An arginine on one strand of the target sat near the middle of the binding site, with further basic residues to one side and a pair of tyrosines to the other. The target was the NYN domain-containing protein of Blastococcus sp. TF02A_35, and the design was an 81-residue helical minibinder.

Target sequence: MSSASAAAGPASAPVAAAVALLWDLDNVSVSRDDLPDLARALAALVPPQAPRIVAAHYRAYRTHRDMLAEQSFRVLCGGNQPEGTDGVLLRQARRLRRKRGIGQFVLASNDRDFARIATFGSLHVVTLDPTRLSARLRDRANAVTVLARAPAGWRTTTVEPS

Starting binder: DRPFTPADYESLRRRAERIVRRMAATGIVPPQLLAKELRYFLAYLRRQGERITAEDGEEVLADFQAWLEQLKRMQEAARRS

In silico complex, binder last:
Amino acid sequence: MSSASAAAGPASAPVAAAVALLWDLDNVSVSRDDLPDLARALAALVPPQAPRIVAAHYRAYRTHRDMLAEQSFRVLCGGNQPEGTDGVLLRQARRLRRKRGIGQFVLASNDRDFARIATFGSLHVVTLDPTRLSARLRDRANAVTVLARAPAGWRTTTVEPS
Amino acid sequence: DRPFTPADYESLRRRAERIVRRMAATGIVPPQLLAKELRYFLAYLRRQGERITAEDGEEVLADFQAWLEQLKRMQEAARRS
């Protein structure tokens, strides 16, 4: 039995993910020792083939890039400017929507600036502390996941607004 | 929209190396820092394979170039301080 003979149709898009992970490391972070486990917990919220994009200001970028790259994140730097990290992530979100057809974004951040993602995609927010989540971001989110420490790693609780 | 191929990777690699050589010639960004950035860029592209399109690869290269230019500006600012 041959498994190989799919008809040569039009070139298909590369393996497409319906969702991407966007991580604002300046806003959602933990100690250096715990960061690898947080990265794994965040990555587990999306399929293995989904884009995993993390951005940070320059010092955090230098400190964590090797570990994050080993976990298959695309690691970007916002430089040293205020809101540089937000800008980098927002630009990537728009590109993913426009160029790769990704319409669902799992966003690890509390920052209200990311509420604008809801104008072009569904927004699933991830936070370590829901009391820090901006009202504007919460109001635009289709779901909110809270990651809390547990003995064996991170425990998730997800709430979808009605 | 066409898949990213090994030929696309080799084209982007050669172009990224030229960008790094031009940046190195300015003498502003330390060579070891440029080498590290290039290594990360290439490793990322190799990991993607057909998961991305050729156009995605072009955008990653454009982002790489823009980041190196920003890094140069940051290095210039640090020298003046």

All structures and binding outcomes here were computed, and none was measured.

The binder's second helix set E37 and Y40 against a target helix bearing Y61 and R65, and Y44 against that strand arginine, R74. Its third helix offered E55, D56, E59 and D63 to the target's basic residues, then W67, L71 and M74 to the surface around Y58. Each variant was compared with the reference, the best design up to that point, initially the starting binder.

The first swap was D63→N, and predicted binding worsened sharply. The binder's D63 had formed salt bridges with the target's R74 and R95 and a hydrogen bond with Q92. Asparagine keeps the size but drops the charge, which probably mattered between two arginines. The variant could not be placed reliably on the target.

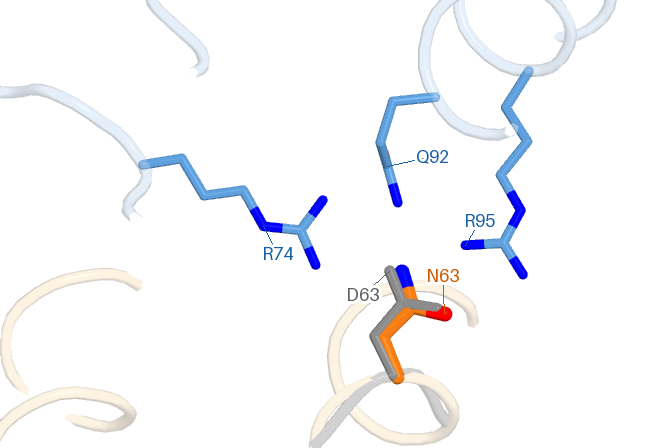
D63→N beside the target's R74, Q92 and R95, with the old side chain gray, the new one orange and target residues blue. In every panel, a dashed line is a polar contact in that particular model; some don't hold up in repeat predictions, and the text doesn't count them.

E37→R seemed to hurt modelled binding badly. The glutamate had rested against the target's Y61, hydrogen-bonded to it and paired with R65. No trustworthy arrangement emerged with arginine, plausibly because an attraction to R65 had become a repulsion.

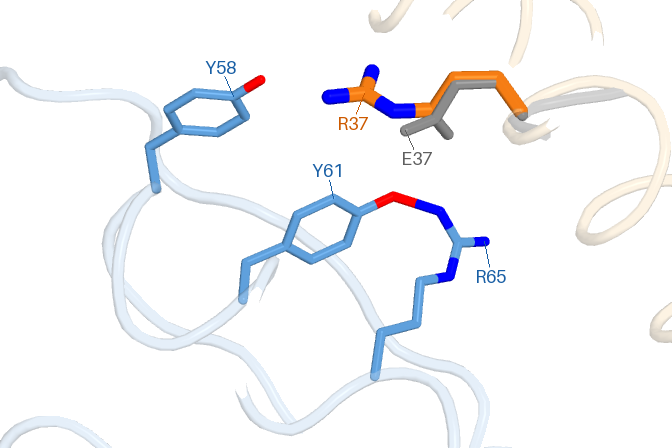
E37→R near the target's Y58, Y61 and R65.

Predicted affinity following E37→D with D63→E turned out far lower, and the binder's position was uncertain. Both charges survived, but one side chain became shorter at the target's Y61 and R65, and the other longer at R74, Q92 and R95. Reach may matter as well as charge, though either swap could have been responsible.

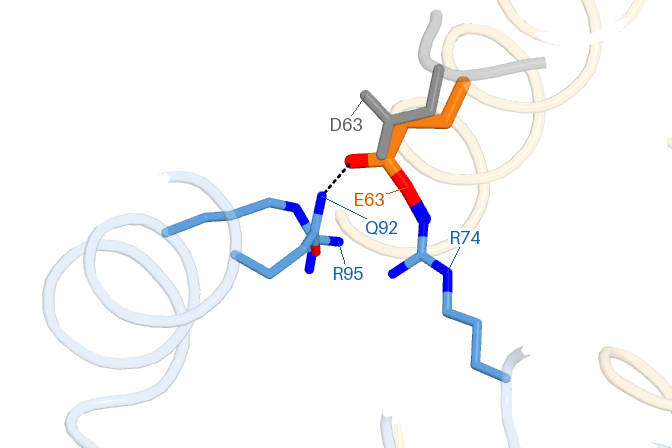
D63→E with the target's R74, Q92 and R95.

With Q70→F, the reference remained much the better predicted binder. Q70, on the third helix, had only grazed the target's loop at G78 and G79, and the variant found no dependable fit. A rigid ring may have been too bulky there, but such faint contacts left the cause open.

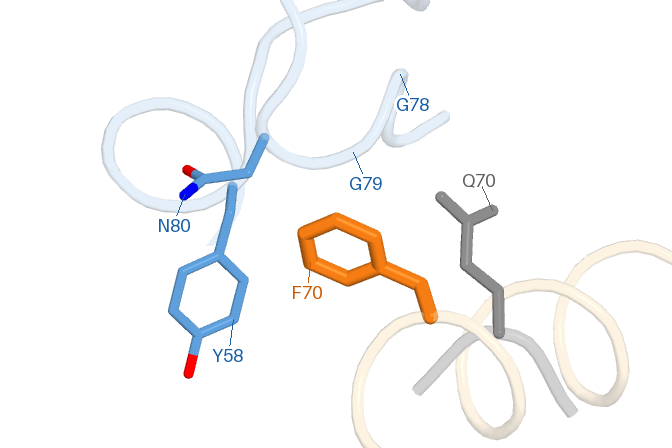
Q70→F near the target's Y58, G78, G79 and N80.

When the binder took on E37→A, its expected engagement was severely impaired, with no convincing placement. Alanine can supply neither the hydrogen bond to the target's Y61 nor the salt bridge to R65. Since it adds no bulk or opposing charge, the glutamate's own interactions were probably valuable.

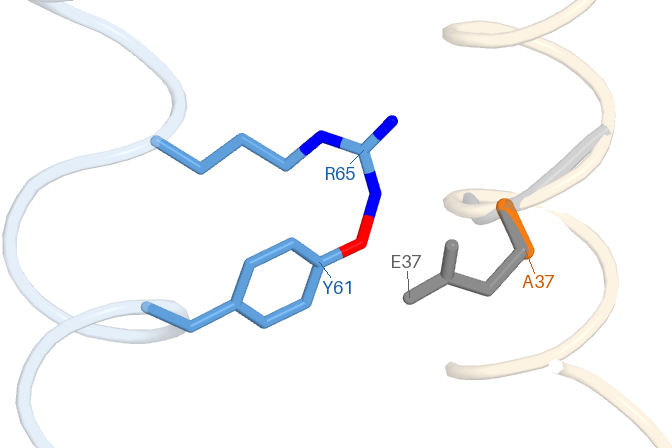
E37→A facing the target's Y61 and R65.

Next came W67→L, for which computed binding fell steeply. The tryptophan had spanned the target's Y58, Y61 and C77. Leucine kept the last two but lost Y58, and the binder shifted, suggesting that a smaller hydrophobic group could not cover this patch.

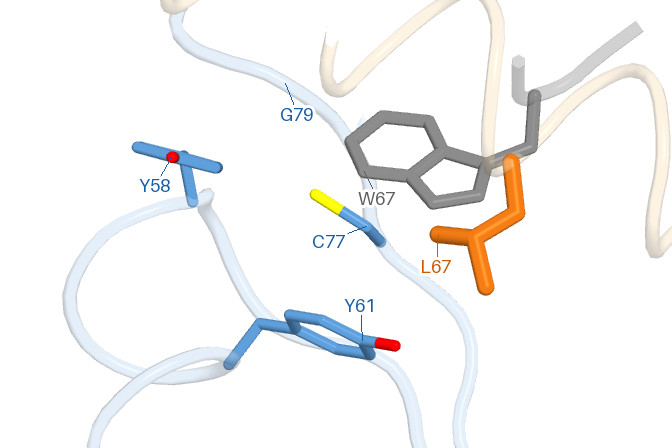
W67→L among the target's Y58, Y61, C77 and G79.

L33→Y with Y40→E looked very damaging to predicted binding. On the second helix, L33 had just brushed the target's Y58, while Y40 had lain against R65, D66 and A69 and hydrogen-bonded to D66. The variant had no reliable placement. Trading a ring for an acid beside D66 could have been costly, but the two swaps were not separated.

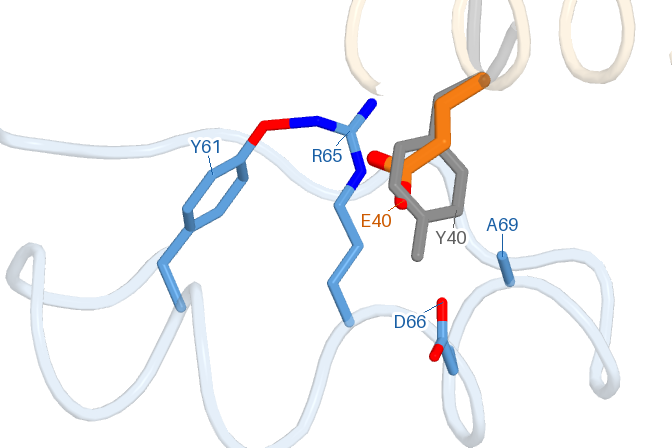
Y40→E beside the target's Y61, R65, D66 and A69.

Modelled affinity after E37→K came out much lower, again without a credible bound arrangement. Like arginine, lysine brought a positive charge toward the target's R65. Together with the alanine result, this pointed to a need for the acid that had linked Y61 and R65.

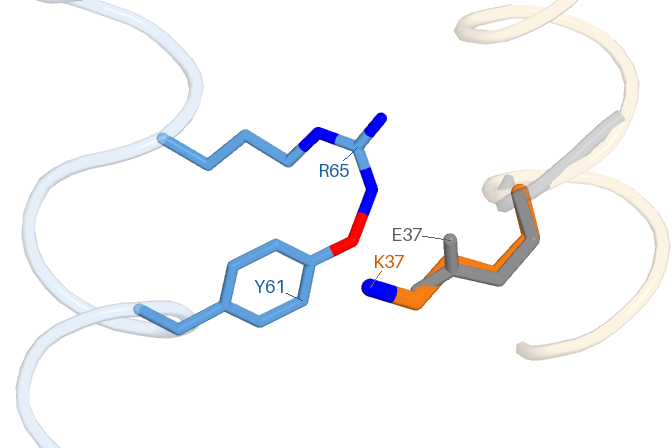
E37→K facing the target's Y61 and R65.

D56→Y left the reference far ahead in predicted binding. The aspartate had leaned on the target's R100 and formed a salt bridge with it. The tyrosine made no lasting contact, and the binder adopted a different pose, so that charge pair may have helped hold it in register.

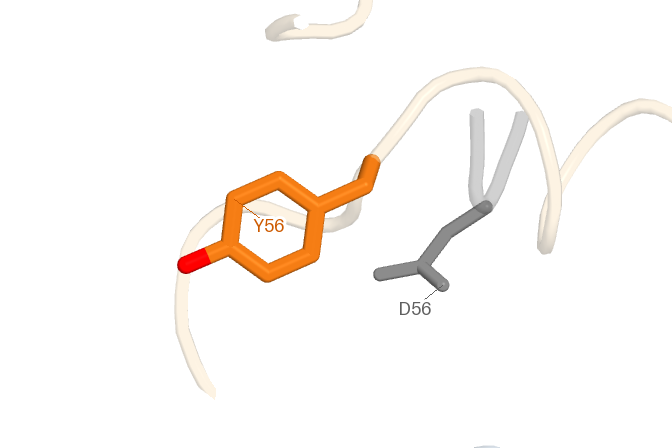
D56→Y, with no target residue close enough to be drawn.

Once the binder carried M74→Y, its computed engagement was greatly weakened and its placement doubtful. The methionine had nestled against the target's Y58 and G79. A flexible chain can adapt to such a surface, whereas a stiff, polar-tipped ring perhaps could not.

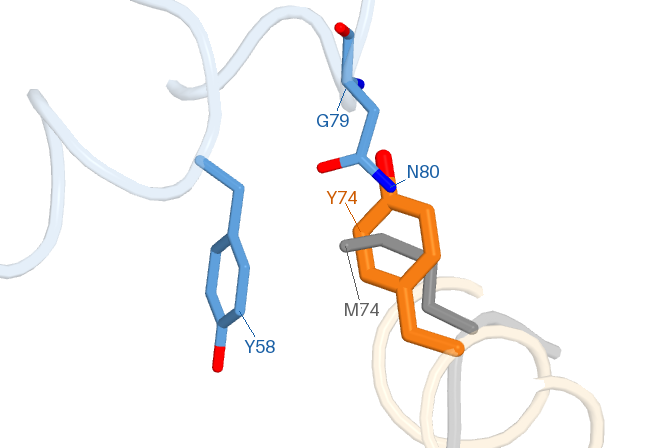
M74→Y near the target's Y58, G79 and N80.

The next swap, E50→Y, made predicted binding far worse. E50 lay in a binder loop and had no consistent contact with the target, yet the variant could not be positioned with any certainty. The contacts did not explain this result.

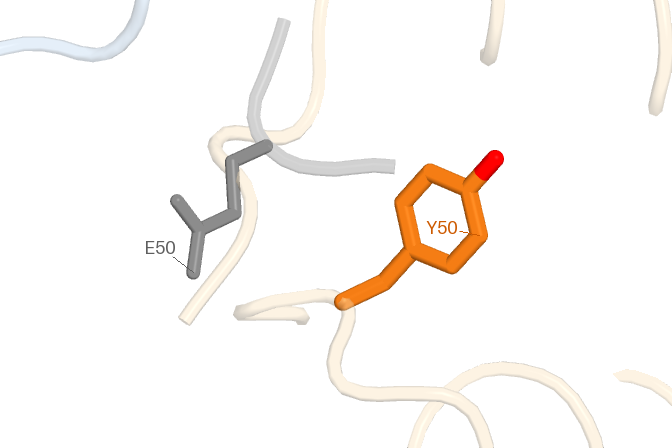
E50→Y in a binder loop, with no target residue near enough to appear.

Y40→F appeared to help modelled binding. Removing the hydroxyl ended the contact and hydrogen bond with the target's D66, but the ring stayed against R65 and A69 and now reached V75. The binder's R47 also gained contact with A69. This spot apparently suited nonpolar packing better than that hydrogen bond. The variant became the reference.

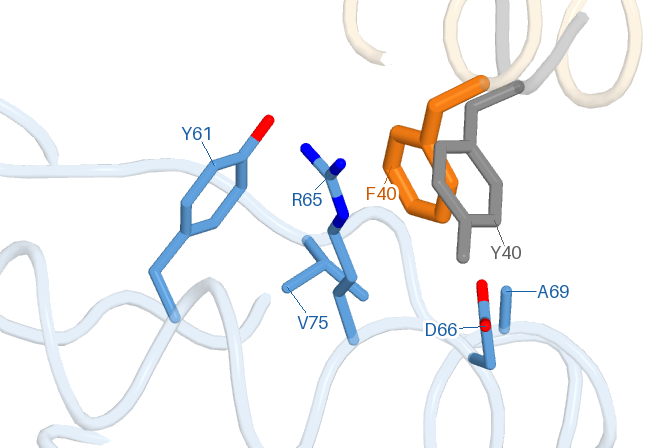
Y40→F among the target's Y61, R65, D66, A69 and V75.

Predicted affinity following E59→D with Q70→L turned out higher. The shorter acid kept its salt bridge to the target's K99 and now also lay against R95 and K99. L70, like the glutamine, only skimmed G78 and G79. The new contacts made D59 a tempting explanation, but leucine also favors helices, and neither swap was tested alone. Both joined F40 in the new reference.

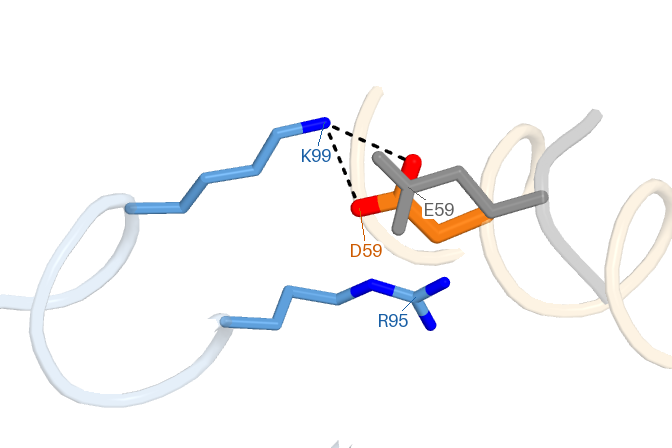
E59→D beside the target's R95 and K99.

Against D56→E with D63→N, this reference was by far the better predicted binder. E56 still paired with the target's R100, but N63 lost R74, R95 and Q92 and made only glancing contact with Y61, V75, L76 and C77. The binder shifted, and although its Y44 gained a hydrogen bond to the backbone of V75, its E37 lost the one to Y61. The earlier single swap made N63 the likelier cause.

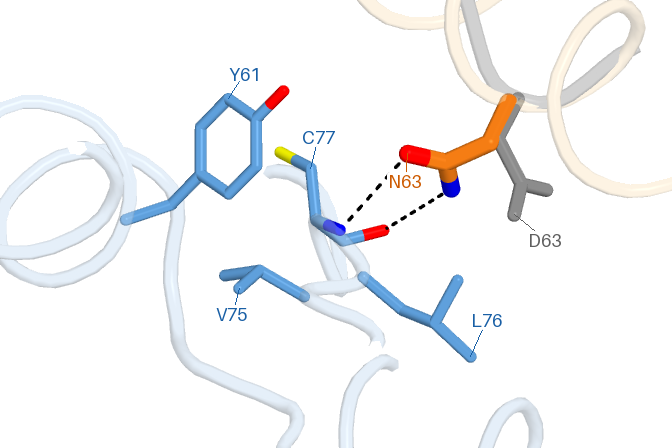
D63→N with the target's Y61, V75, L76 and C77.

When the same reference took on D63→N alone, expected engagement was again severely impaired. N63 left its old partners to touch the target's L76 and hydrogen-bond to the backbone of C77. In the shifted binder, D56 paired with the target's R74, and D59 traded its salt bridge with K99 for one with R95. E37 lost its hydrogen bond to Y61, and F40 its contact with V75. Neighboring acids evidently could not make up for D63.

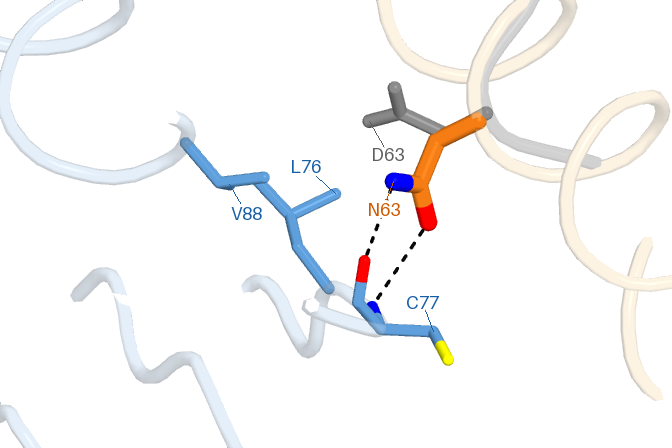
D63→N near the target's L76, C77 and V88.

Then came D56→E with W67→V, and computed binding worsened. E56 preserved the salt bridge to the target's R100, but valine touched only Y61, giving up Y58 and C77. The binder moved, bringing its L70 against Y58 while losing E37's hydrogen bond to Y61 and F40's contact with V75. As with leucine, the missing tryptophan surface was the probable cost, though this variant did not isolate it.

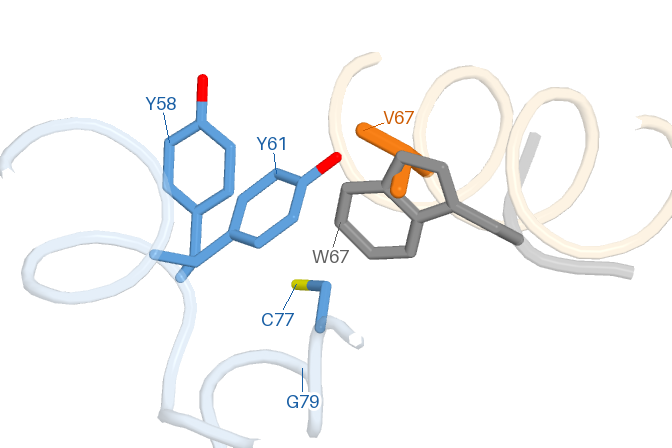
W67→V among the target's Y58, Y61, C77 and G79.

E55→D with D56→E seemed roughly neutral for predicted binding. D55 kept the salt bridge to the target's K99 but no longer rested against it, while E56 both paired with and lay against R100. The binder's D59 added a salt bridge to R95. This end of the interface appeared tolerant of length while the charges remained. The reference was kept.

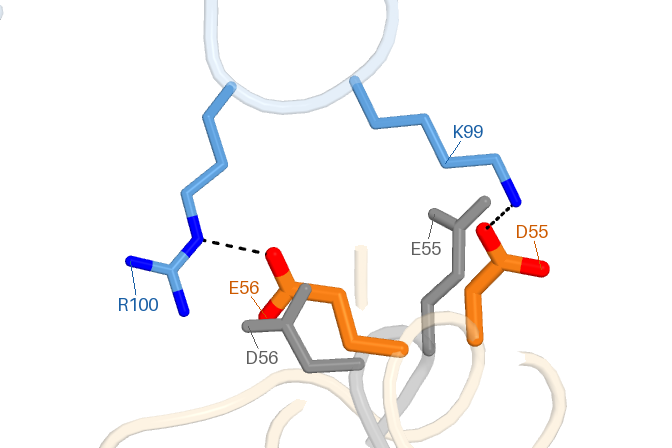
E55→D and D56→E facing the target's K99 and R100.

The best design overall carried Y40→F, E59→D and Q70→L. It was predicted to bind far better than the starting binder, with a confidently modelled interface.

Final binder: DRPFTPADYESLRRRAERIVRRMAATGIVPPQLLAKELRFFLAYLRRQGERITAEDGEDVLADFQAWLELLKRMQEAARRS

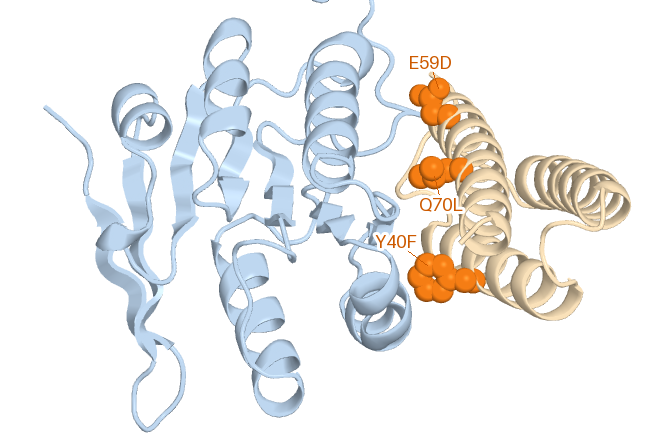
The final complex, with the target pale blue, the binder pale orange and the side chains changed from the start as orange spheres.

The predictions favored a binder that met this target's basic residues with acids. Binder position 63 did best with aspartate, between the target's R74, R95 and Q92, and position 37 with glutamate, linking Y61 and R65. Acids at 55, 56 and 59 served K99 and R100, with some apparent freedom of length at 55 and 56, and aspartate at 59 in the best design.

Alongside those charges, the predictions favored tryptophan at binder position 67 across the target's Y58, Y61 and C77, phenylalanine at 40 against R65, A69 and V75, and methionine at 74 by Y58 and G79. Leucine was accommodated at 70, while Y44 and V60, against the target's R74, and L71, against Y58, were never varied. The predictions argued against removing or reversing the charge at 37, neutralizing 63, shrinking 67, and introducing the aromatic rings tried at 50, 56, 70 and 74.